# Mutations in a nanobody against a DUF4440 protein

The target was the DUF4440 domain-containing protein of Teredinibacter turnerae.

Target sequence: MQEVIELEKRLLEPAIRRSRPLHESLLHPEFVEIGYSGTEYTREDVIVSLVSCSGIEDKFFTRDFSLGPVTESLCLLTYKSASVQELGEMHRFAIRSSIWKFEGGRWQLRFHQATPVVEGFSTIT

Starting nanobody, numbered sequentially along the chain: QVQLVETGGGLVQPGGSLRLSCTASGFTVNSNHMTWYRQAPGKQRELVAVILANTDETNYTDSVRGRFTISRDNTKNMVYLQMNSLKPEDTAVYYCNVLTRASWGQGTQVTVSS

This is the structural model for those sequences.
């Protein structure tokens, strides 16, 4: 179950995010996302959006992962994130929630939601 | 149940070559996206190469493109990483992995030094 933290981070790697076959393999068929802007996305919406992204890649910092088992095959993961610009400046601070499901010998992301933290994490260094 | 054993690392001069091997058990390498990752001292583990399930399609991180080649032998259930024109910045522990599982082996040390 601890491995889902690494799998979540894999979804943030540019080489995996932009590859349709790699990204698809980590997403549950019924995957749903609520994005940073509050927009709801289907699995296909997310895959098309990430695969078609070009130009300068965003880098992400993640920290403060908290893993909560719900069942033997279902867990809730929360963590803090920010996007990093080329000069190292952070923006788009969020607390993120993910639900991972173990099925057919693998973990797949079932749900993801970003909650924006407009003021950032200035008190947390 | 999933096990991955990496071999073939060692000490090599800059410009040299090494071939890493990954023996897989508990699953079939052909039906899974297989990867090589590496971790240099003090750095995060990073993706180096990928070979897609059921095809021979491959991709590489920019720093190794043209120098490294990932391949697999479905008969032996093995994955390889051929590393040519090695540079000191390629020094790392190299890990074979299945994309949908973060089950890491011990890895194999590659050291490129003058």
């Amino acid at each position: 179950m601890q491995e889902v933290i690494e799998l979540e981070k894999r979804l943030l790697e540019p080489a995996i995010r932009r590859s349709r076959p790699l990204h698809e393999s980590l997403l549950h068929p019924e995957f749903v996302e609520i994005g940073y802007s509050g927009t709801e996305y289907t699995r296909e919406d997310v895959i098309v959006s990430l695969v078609s992204c070009s130009g300068i890649e965003d880098k992400f910092f993640t920290r403060d992962f908290s893993l909560g088992p719900v069942t033997e095959s279902l867990c809730l993961l929360t963590y803090k994130s920010a996007s990093v610009q080329e000069l190292g400046e952070m923006h788009r601070f969020a607390i993120r929630s993910s639900i991972w499901k173990f099925e057919g010998g693998r973990w797949q992301l079932r749900f993801h939601q970003a909650t924006p933290v407009v003021e950032g994490f200035s008190t947390i260094t | 149940q999933v096990q991955l054993v990496e071999t073939g690392g060692g000490l090599v001069q800059p410009g040299g070559s090494l071939r890493l091997s990954c023996t897989a058990s508990g699953f079939t390498v052909n039906s899974n996206h297989m990867t090589w990752y590496r971790q240099a001292p003090g750095k995060q583990r990073e993706l180096v190469a990928v070979i897609l399930a059921n095809t021979d399609e491959t991709n590489y991180t920019d720093s190794v493109r043209g120098r490294f080649t990932i391949s697999r032998d479905n008969t032996k259930n093995m994955v390889y990483l051929q590393m040519n024109s090695l540079k000191p910045e390629d020094t790392a522990v190299y890990y074979c992995n299945v994309l949908t599982r973060a089950s890491w082996g011990q890895g194999t040390q590659v050291t490129v030094s003058s």

All structures and binding outcomes described here were computed, and none was measured.

Design 1. N97Y, L99D and T100S altered the binder's CDR3. N97 had hydrogen-bonded to target R10, as had the backbone of L99, whose side chain met target I16 and L22; T100 had rested against target S25, L26 and R106. The design was predicted to bind far worse than the starting sequence, which remained the incumbent. No reliable pose emerged. Placing a carboxylate beside nonpolar residues may have contributed.

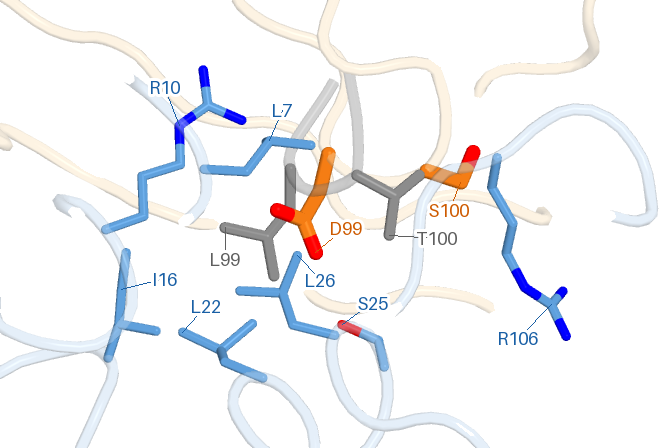
L99D and T100S laid over the earlier pose near target R10, L22 and L26, with old side chains gray, new ones orange and target residues blue. Each close-up shows one of several predicted models, with close polar atoms joined by dashes; some don't hold up in repeat predictions, and the text doesn't count them.

Design 2. T100M and R101W put bulky groups into CDR3. R101 had formed a salt bridge with target E3, leaned on target F102 and bonded through its backbone to target R10. The pair was expected to reduce affinity sharply and was dropped. The binding mode became uncertain, possibly through crowding or loss of the charge pair.

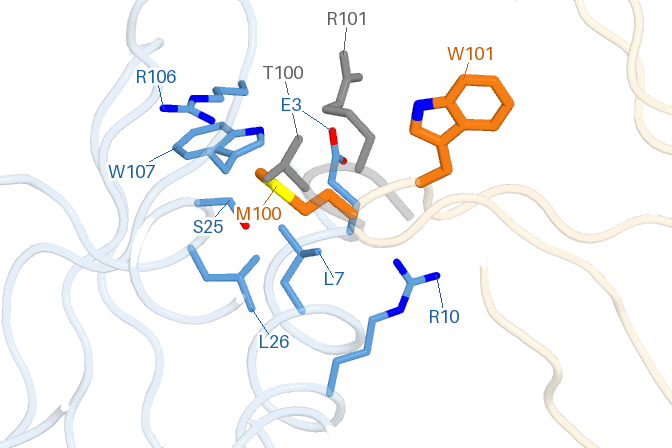
T100M and R101W with target E3, R10, L26 and W107.

Design 3. H33I, in CDR1, replaced a histidine that had touched target P21 and L22 and hydrogen-bonded to the P21 backbone. This design was predicted to bind better and became the incumbent. I33 contacted only L22, suggesting that a nonpolar partner for that helical leucine was worth more than the hydrogen bond.

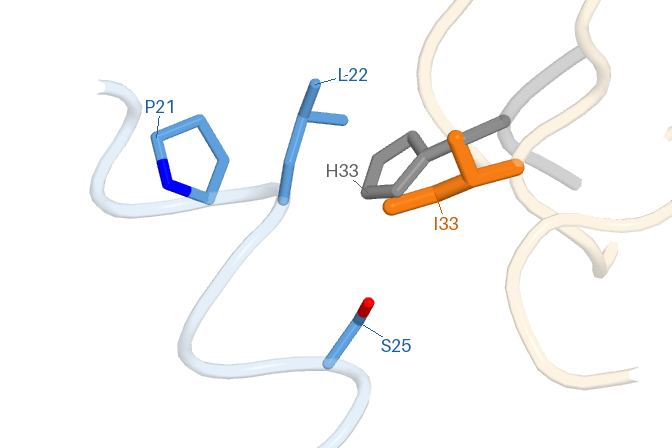
H33I beside target P21, L22 and S25.

Design 4. L99A and A102L exchanged large and small side chains in CDR3. L99 had lain against target R10 and L22, while A102 had sat against target E3 and E6, with a backbone bond to E3. Predicted binding was much worse, and the incumbent stayed. No dependable pose was found; one mutation may have left a gap, or the other crowded the target helix.

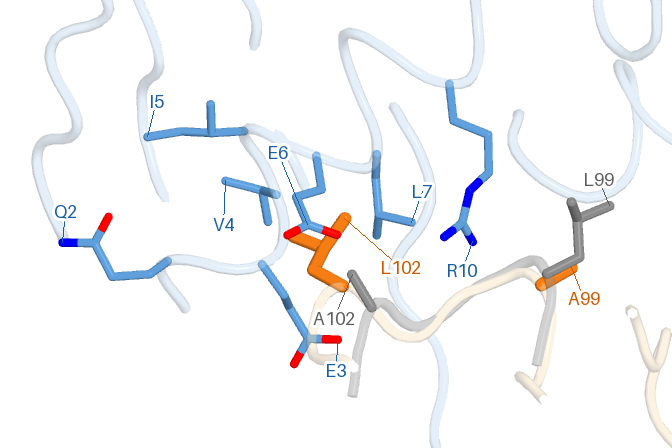
L99A and A102L laid over the earlier pose near target E3, E6 and R10.

Design 5. R101P and A102P changed two residues whose backbones had bonded to target R10 and E3, respectively. The prolines were expected to reduce affinity greatly and were discarded. The model could not place this binder with confidence. Proline lacks an amide hydrogen and restricts the chain, which probably suited this hydrogen-bonded stretch poorly.

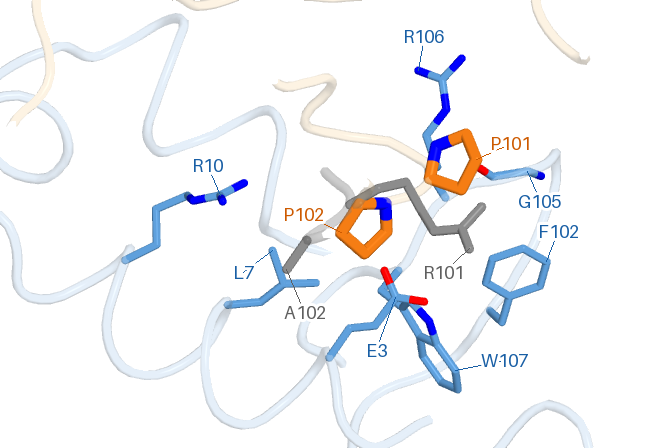
R101P and A102P laid over the earlier pose near target E3, R10 and F102.

Design 6. N30R added a positive charge to CDR1 at a position with no consistent target contact. The design was predicted to bind far worse and was set aside. It had no reliable pose, and the contacts offered no explanation.

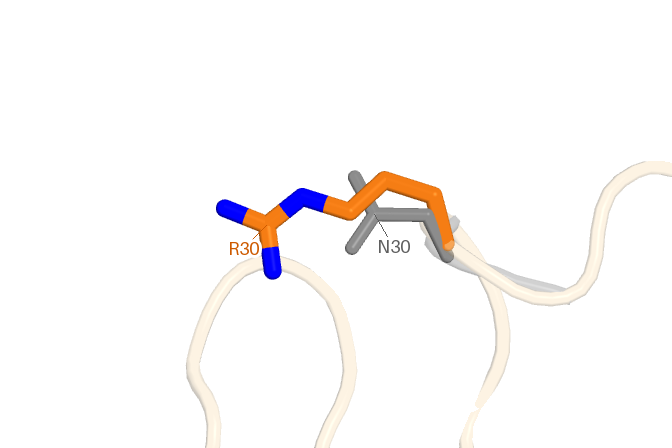
N30R laid over the earlier pose, with no target residue close enough to draw.

Design 7. I33E, L99F and R101A changed both of the binder's I33 and L99 contacts with target L22, along with the partner of target E3. Expected affinity fell steeply, leaving the incumbent in place. The complex was poorly defined. A charge beside L22, a ring at 99 and the missing salt bridge were all plausible causes.

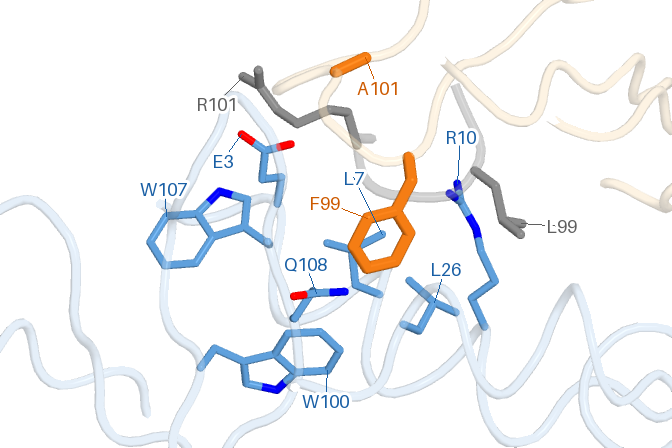
L99F and R101A laid over the earlier pose near target E3, R10 and L26.

Design 8. L52F enlarged a CDR2 leucine that had rested on target P21. This single mutation was predicted to make binding much worse and was not kept. No convincing pose resulted, perhaps because the rigid ring did not fit where leucine had.

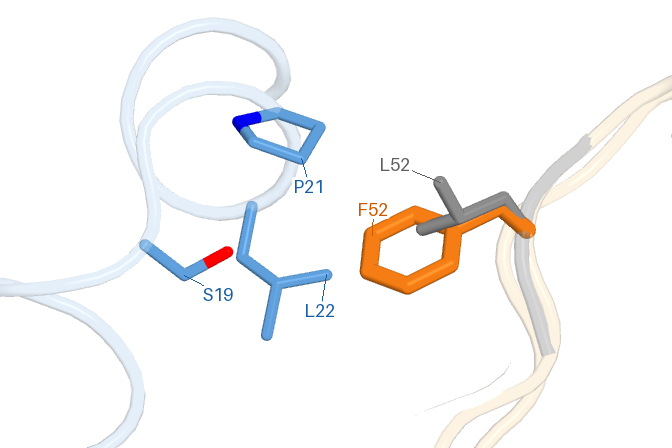
L52F laid over the earlier pose near target S19, P21 and L22.

Design 9. I33T and S103M replaced the isoleucine against target L22 and a CDR3 serine that had grazed target E3. Together they were expected to enhance affinity, and the design became the incumbent. T33 only brushed L22, and M103 was similarly marginal at E3. These contacts did not explain the gain or assign it to either mutation.

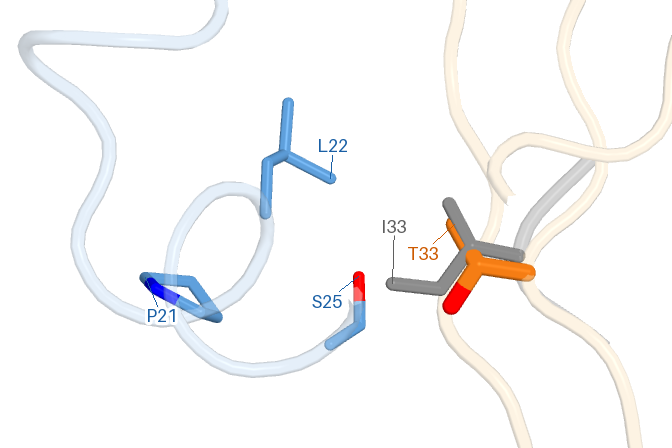
I33T beside target P21, L22 and S25.

Design 10. N30R, T33I and V50Y were combined. N30 had made no lasting contact, T33 had skimmed target L22, and V50, in CDR2, had packed against it. The combination was predicted to bind better, so all three mutations passed into the new incumbent. I33 regained its L22 contact, and Y50 both covered L22 and hydrogen-bonded to S19 in a target loop. Either could have helped. R30 still had no steady partner, but its predicted penalty in design 6 evidently did not prevent a gain in this setting.

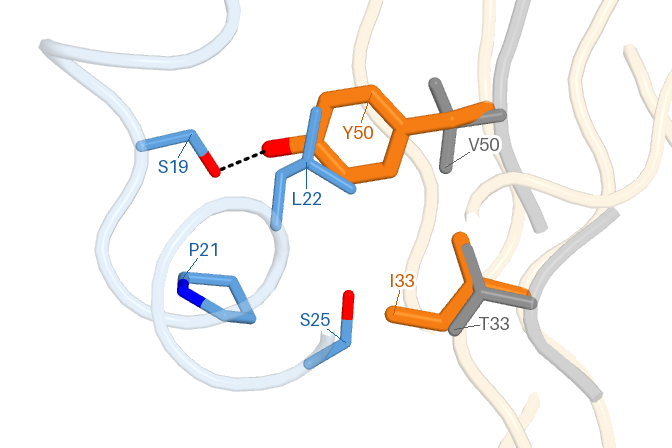
V50Y and T33I with target S19, P21 and L22.

Design 11. T100V exchanged a hydroxyl for a methyl group. In the incumbent, T100 had touched target S25, L26 and R106 and shared a backbone-to-backbone hydrogen bond with W107 on a target strand. Despite the similar shape, the mutation was expected to reduce affinity greatly and was rejected. V100 kept the packing but lacked the W107 bond, and binder R101 lost contact with target F102. The hydroxyl may have helped position the loop against the strand.

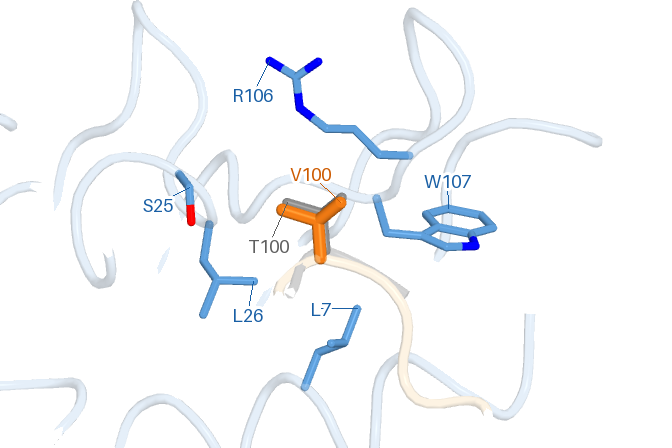
T100V with target S25, L26, R106 and W107.

Design 12. L52M and R101L replaced the leucine on target P21 and the arginine that engaged target E3, R10 and F102. The design was predicted to bind far worse than the incumbent, which was retained. M52 still met P21, but L101 only grazed target E3, L7 and G105. Although binder L99 gained packing on R10, binder T100 lost target S25 and W107, and the salt bridge between framework R45 and target E6 disappeared. Removing the arginine may have loosened the surrounding interface.

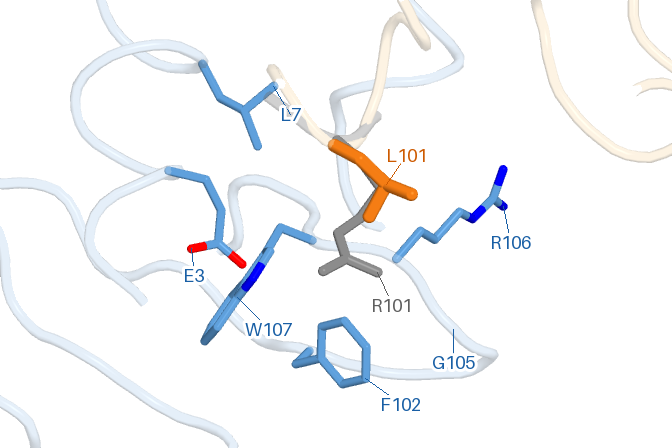
R101L with target E3, L7, F102 and G105.

Design 13. N97Y, L99Y and T100I enlarged three CDR3 residues, of which the first two had bonded to target R10 and the third to target W107. A large drop in predicted affinity ruled the design out. No trustworthy pose remained, consistent with a closely fitted loop having little room for added bulk.

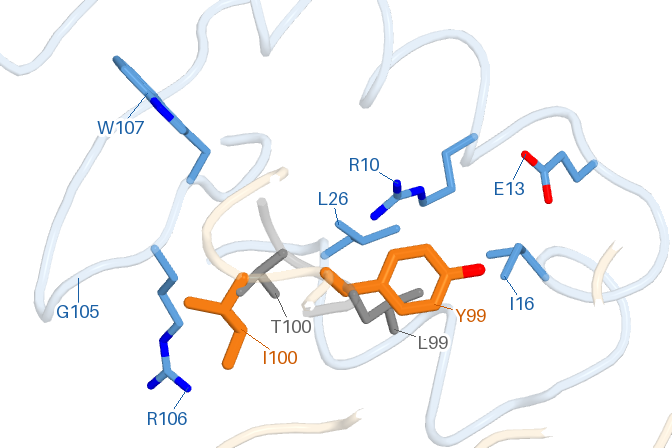
L99Y and T100I laid over the earlier pose near target R10, L26 and W107.

Design 14. Y50N shortened the side chain that had spanned target L22 and S19. Binding was predicted to be much worse, so tyrosine stayed. N50 still touched L22 but made no bond to S19, and binder T100 lost its bond to target W107. Polarity alone seemed insufficient; the ring's reach and surface probably mattered.

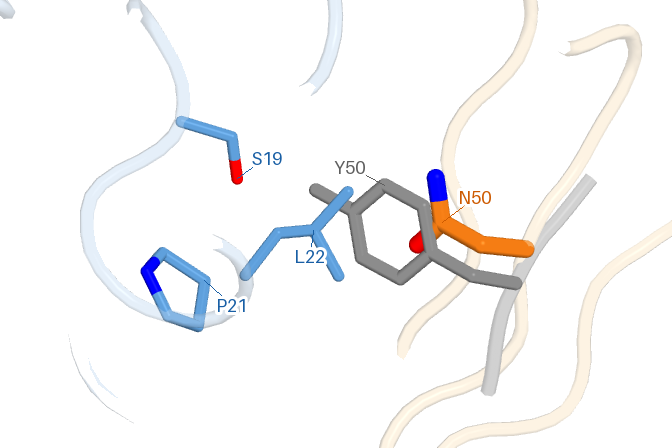
Y50N beside target S19, P21 and L22.

Design 15. Y50Q and L52W changed the CDR2 residues that had engaged target S19, L22 and P21. They were expected to reduce affinity severely and were not carried forward. The pose was uncertain. Both changes resembled earlier ones, removing the ring at 50 and adding one at 52, so either could have been responsible.

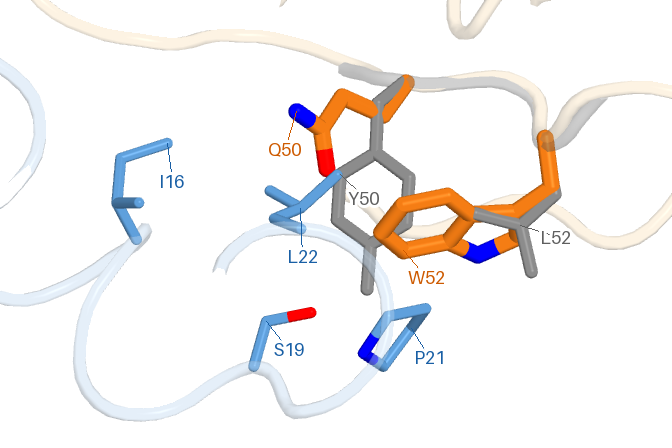
Y50Q and L52W laid over the earlier pose near target S19, P21 and L22.

Design 16. L52I, R101S and M103S altered the contact with target P21, the salt bridge to target E3 and a glancing contact with E3. This design was predicted to bind far worse, and the incumbent stood. I52 kept P21, S101 retained only its backbone bond to target R10, and S103 had no steady contact. Binder R45, V98 and T100 also lost interactions with target E6, R10 and L26, respectively. As in design 12, the wider loosening pointed to the arginine without isolating it.

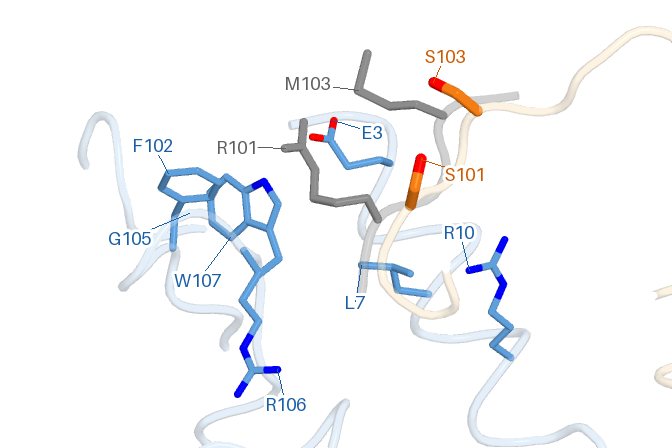
R101S and M103S with target E3, R10 and F102.

Design 17. V98T added a hydroxyl at a CDR3 position whose backbone had bonded to target R10. Expected affinity was far lower, and valine was kept. T98 barely reached R10 and binder N97 lost its bond to it, although binder L99 gained contact with target L26. The valine may have supported the loop shape that presented these bonding groups.

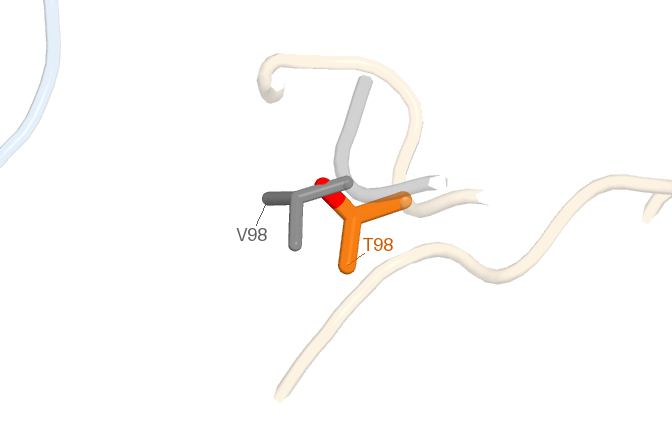
V98T, with no target residue close enough to draw.

Design 18. Y50V and T100F removed the tyrosine bonded to target S19 and the threonine beside target S25, L26, R106 and W107. The design was predicted to bind much worse and was discarded. It yielded no credible pose. Valine had been accommodated at 50 earlier, making crowding by F100 a reasonable but unproven explanation.

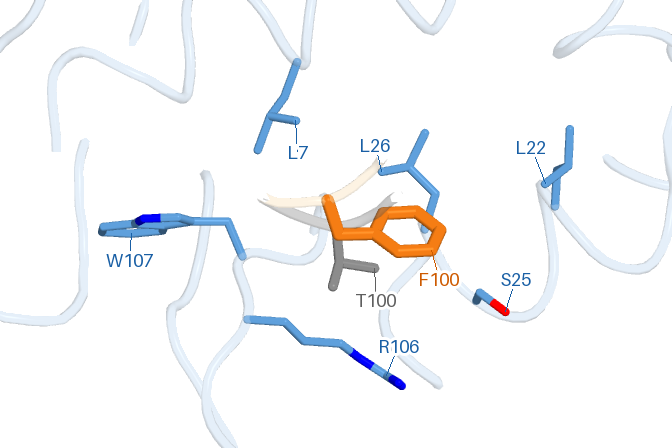
T100F with target S25, L26, R106 and W107.

The best overall was design 10, which differed from the start by N30R, H33I, V50Y and S103M. It was predicted to bind far better than the starting nanobody, with moderate confidence in its modelled interface.

Final sequence: QVQLVETGGGLVQPGGSLRLSCTASGFTVRSNIMTWYRQAPGKQRELVAYILANTDETNYTDSVRGRFTISRDNTKNMVYLQMNSLKPEDTAVYYCNVLTRAMWGQGTQVTVSS

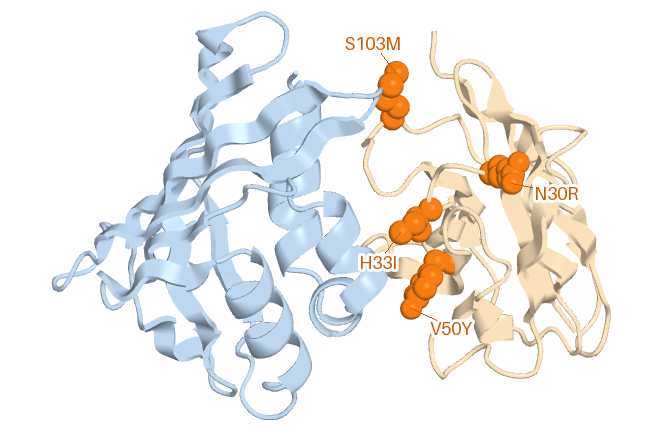
The final complex, with the target pale blue, the binder pale orange and side chains that differ from the start as orange spheres.

The predictions favored a binder that kept CDR3 positions 97 to 102 intact. N97 and the backbones of V98, L99 and R101 bonded to target R10, with valine preferred to threonine at 98. Threonine at 100 suited the site beside target W107, arginine at 101 complemented target E3, and a small alanine at 102 lay against the same helix. The framework added R45 and W104 at target E6, Y37 at target E13 and L47 at target A15, though none was varied.

Around target P21 and L22, the favored binder residues were aliphatic I33, L52 and L99, with tyrosine at 50 reaching target S19. Threonine at 33 also appeared in an improved design, and the roles of R30 and M103 remained unexplained. The predictions argued against aromatic rings at 52 and smaller polar residues in place of Y50. They also disfavored every design that put prolines or extra bulk into positions 97 to 102 or removed R101, although those changes were only tested in combination.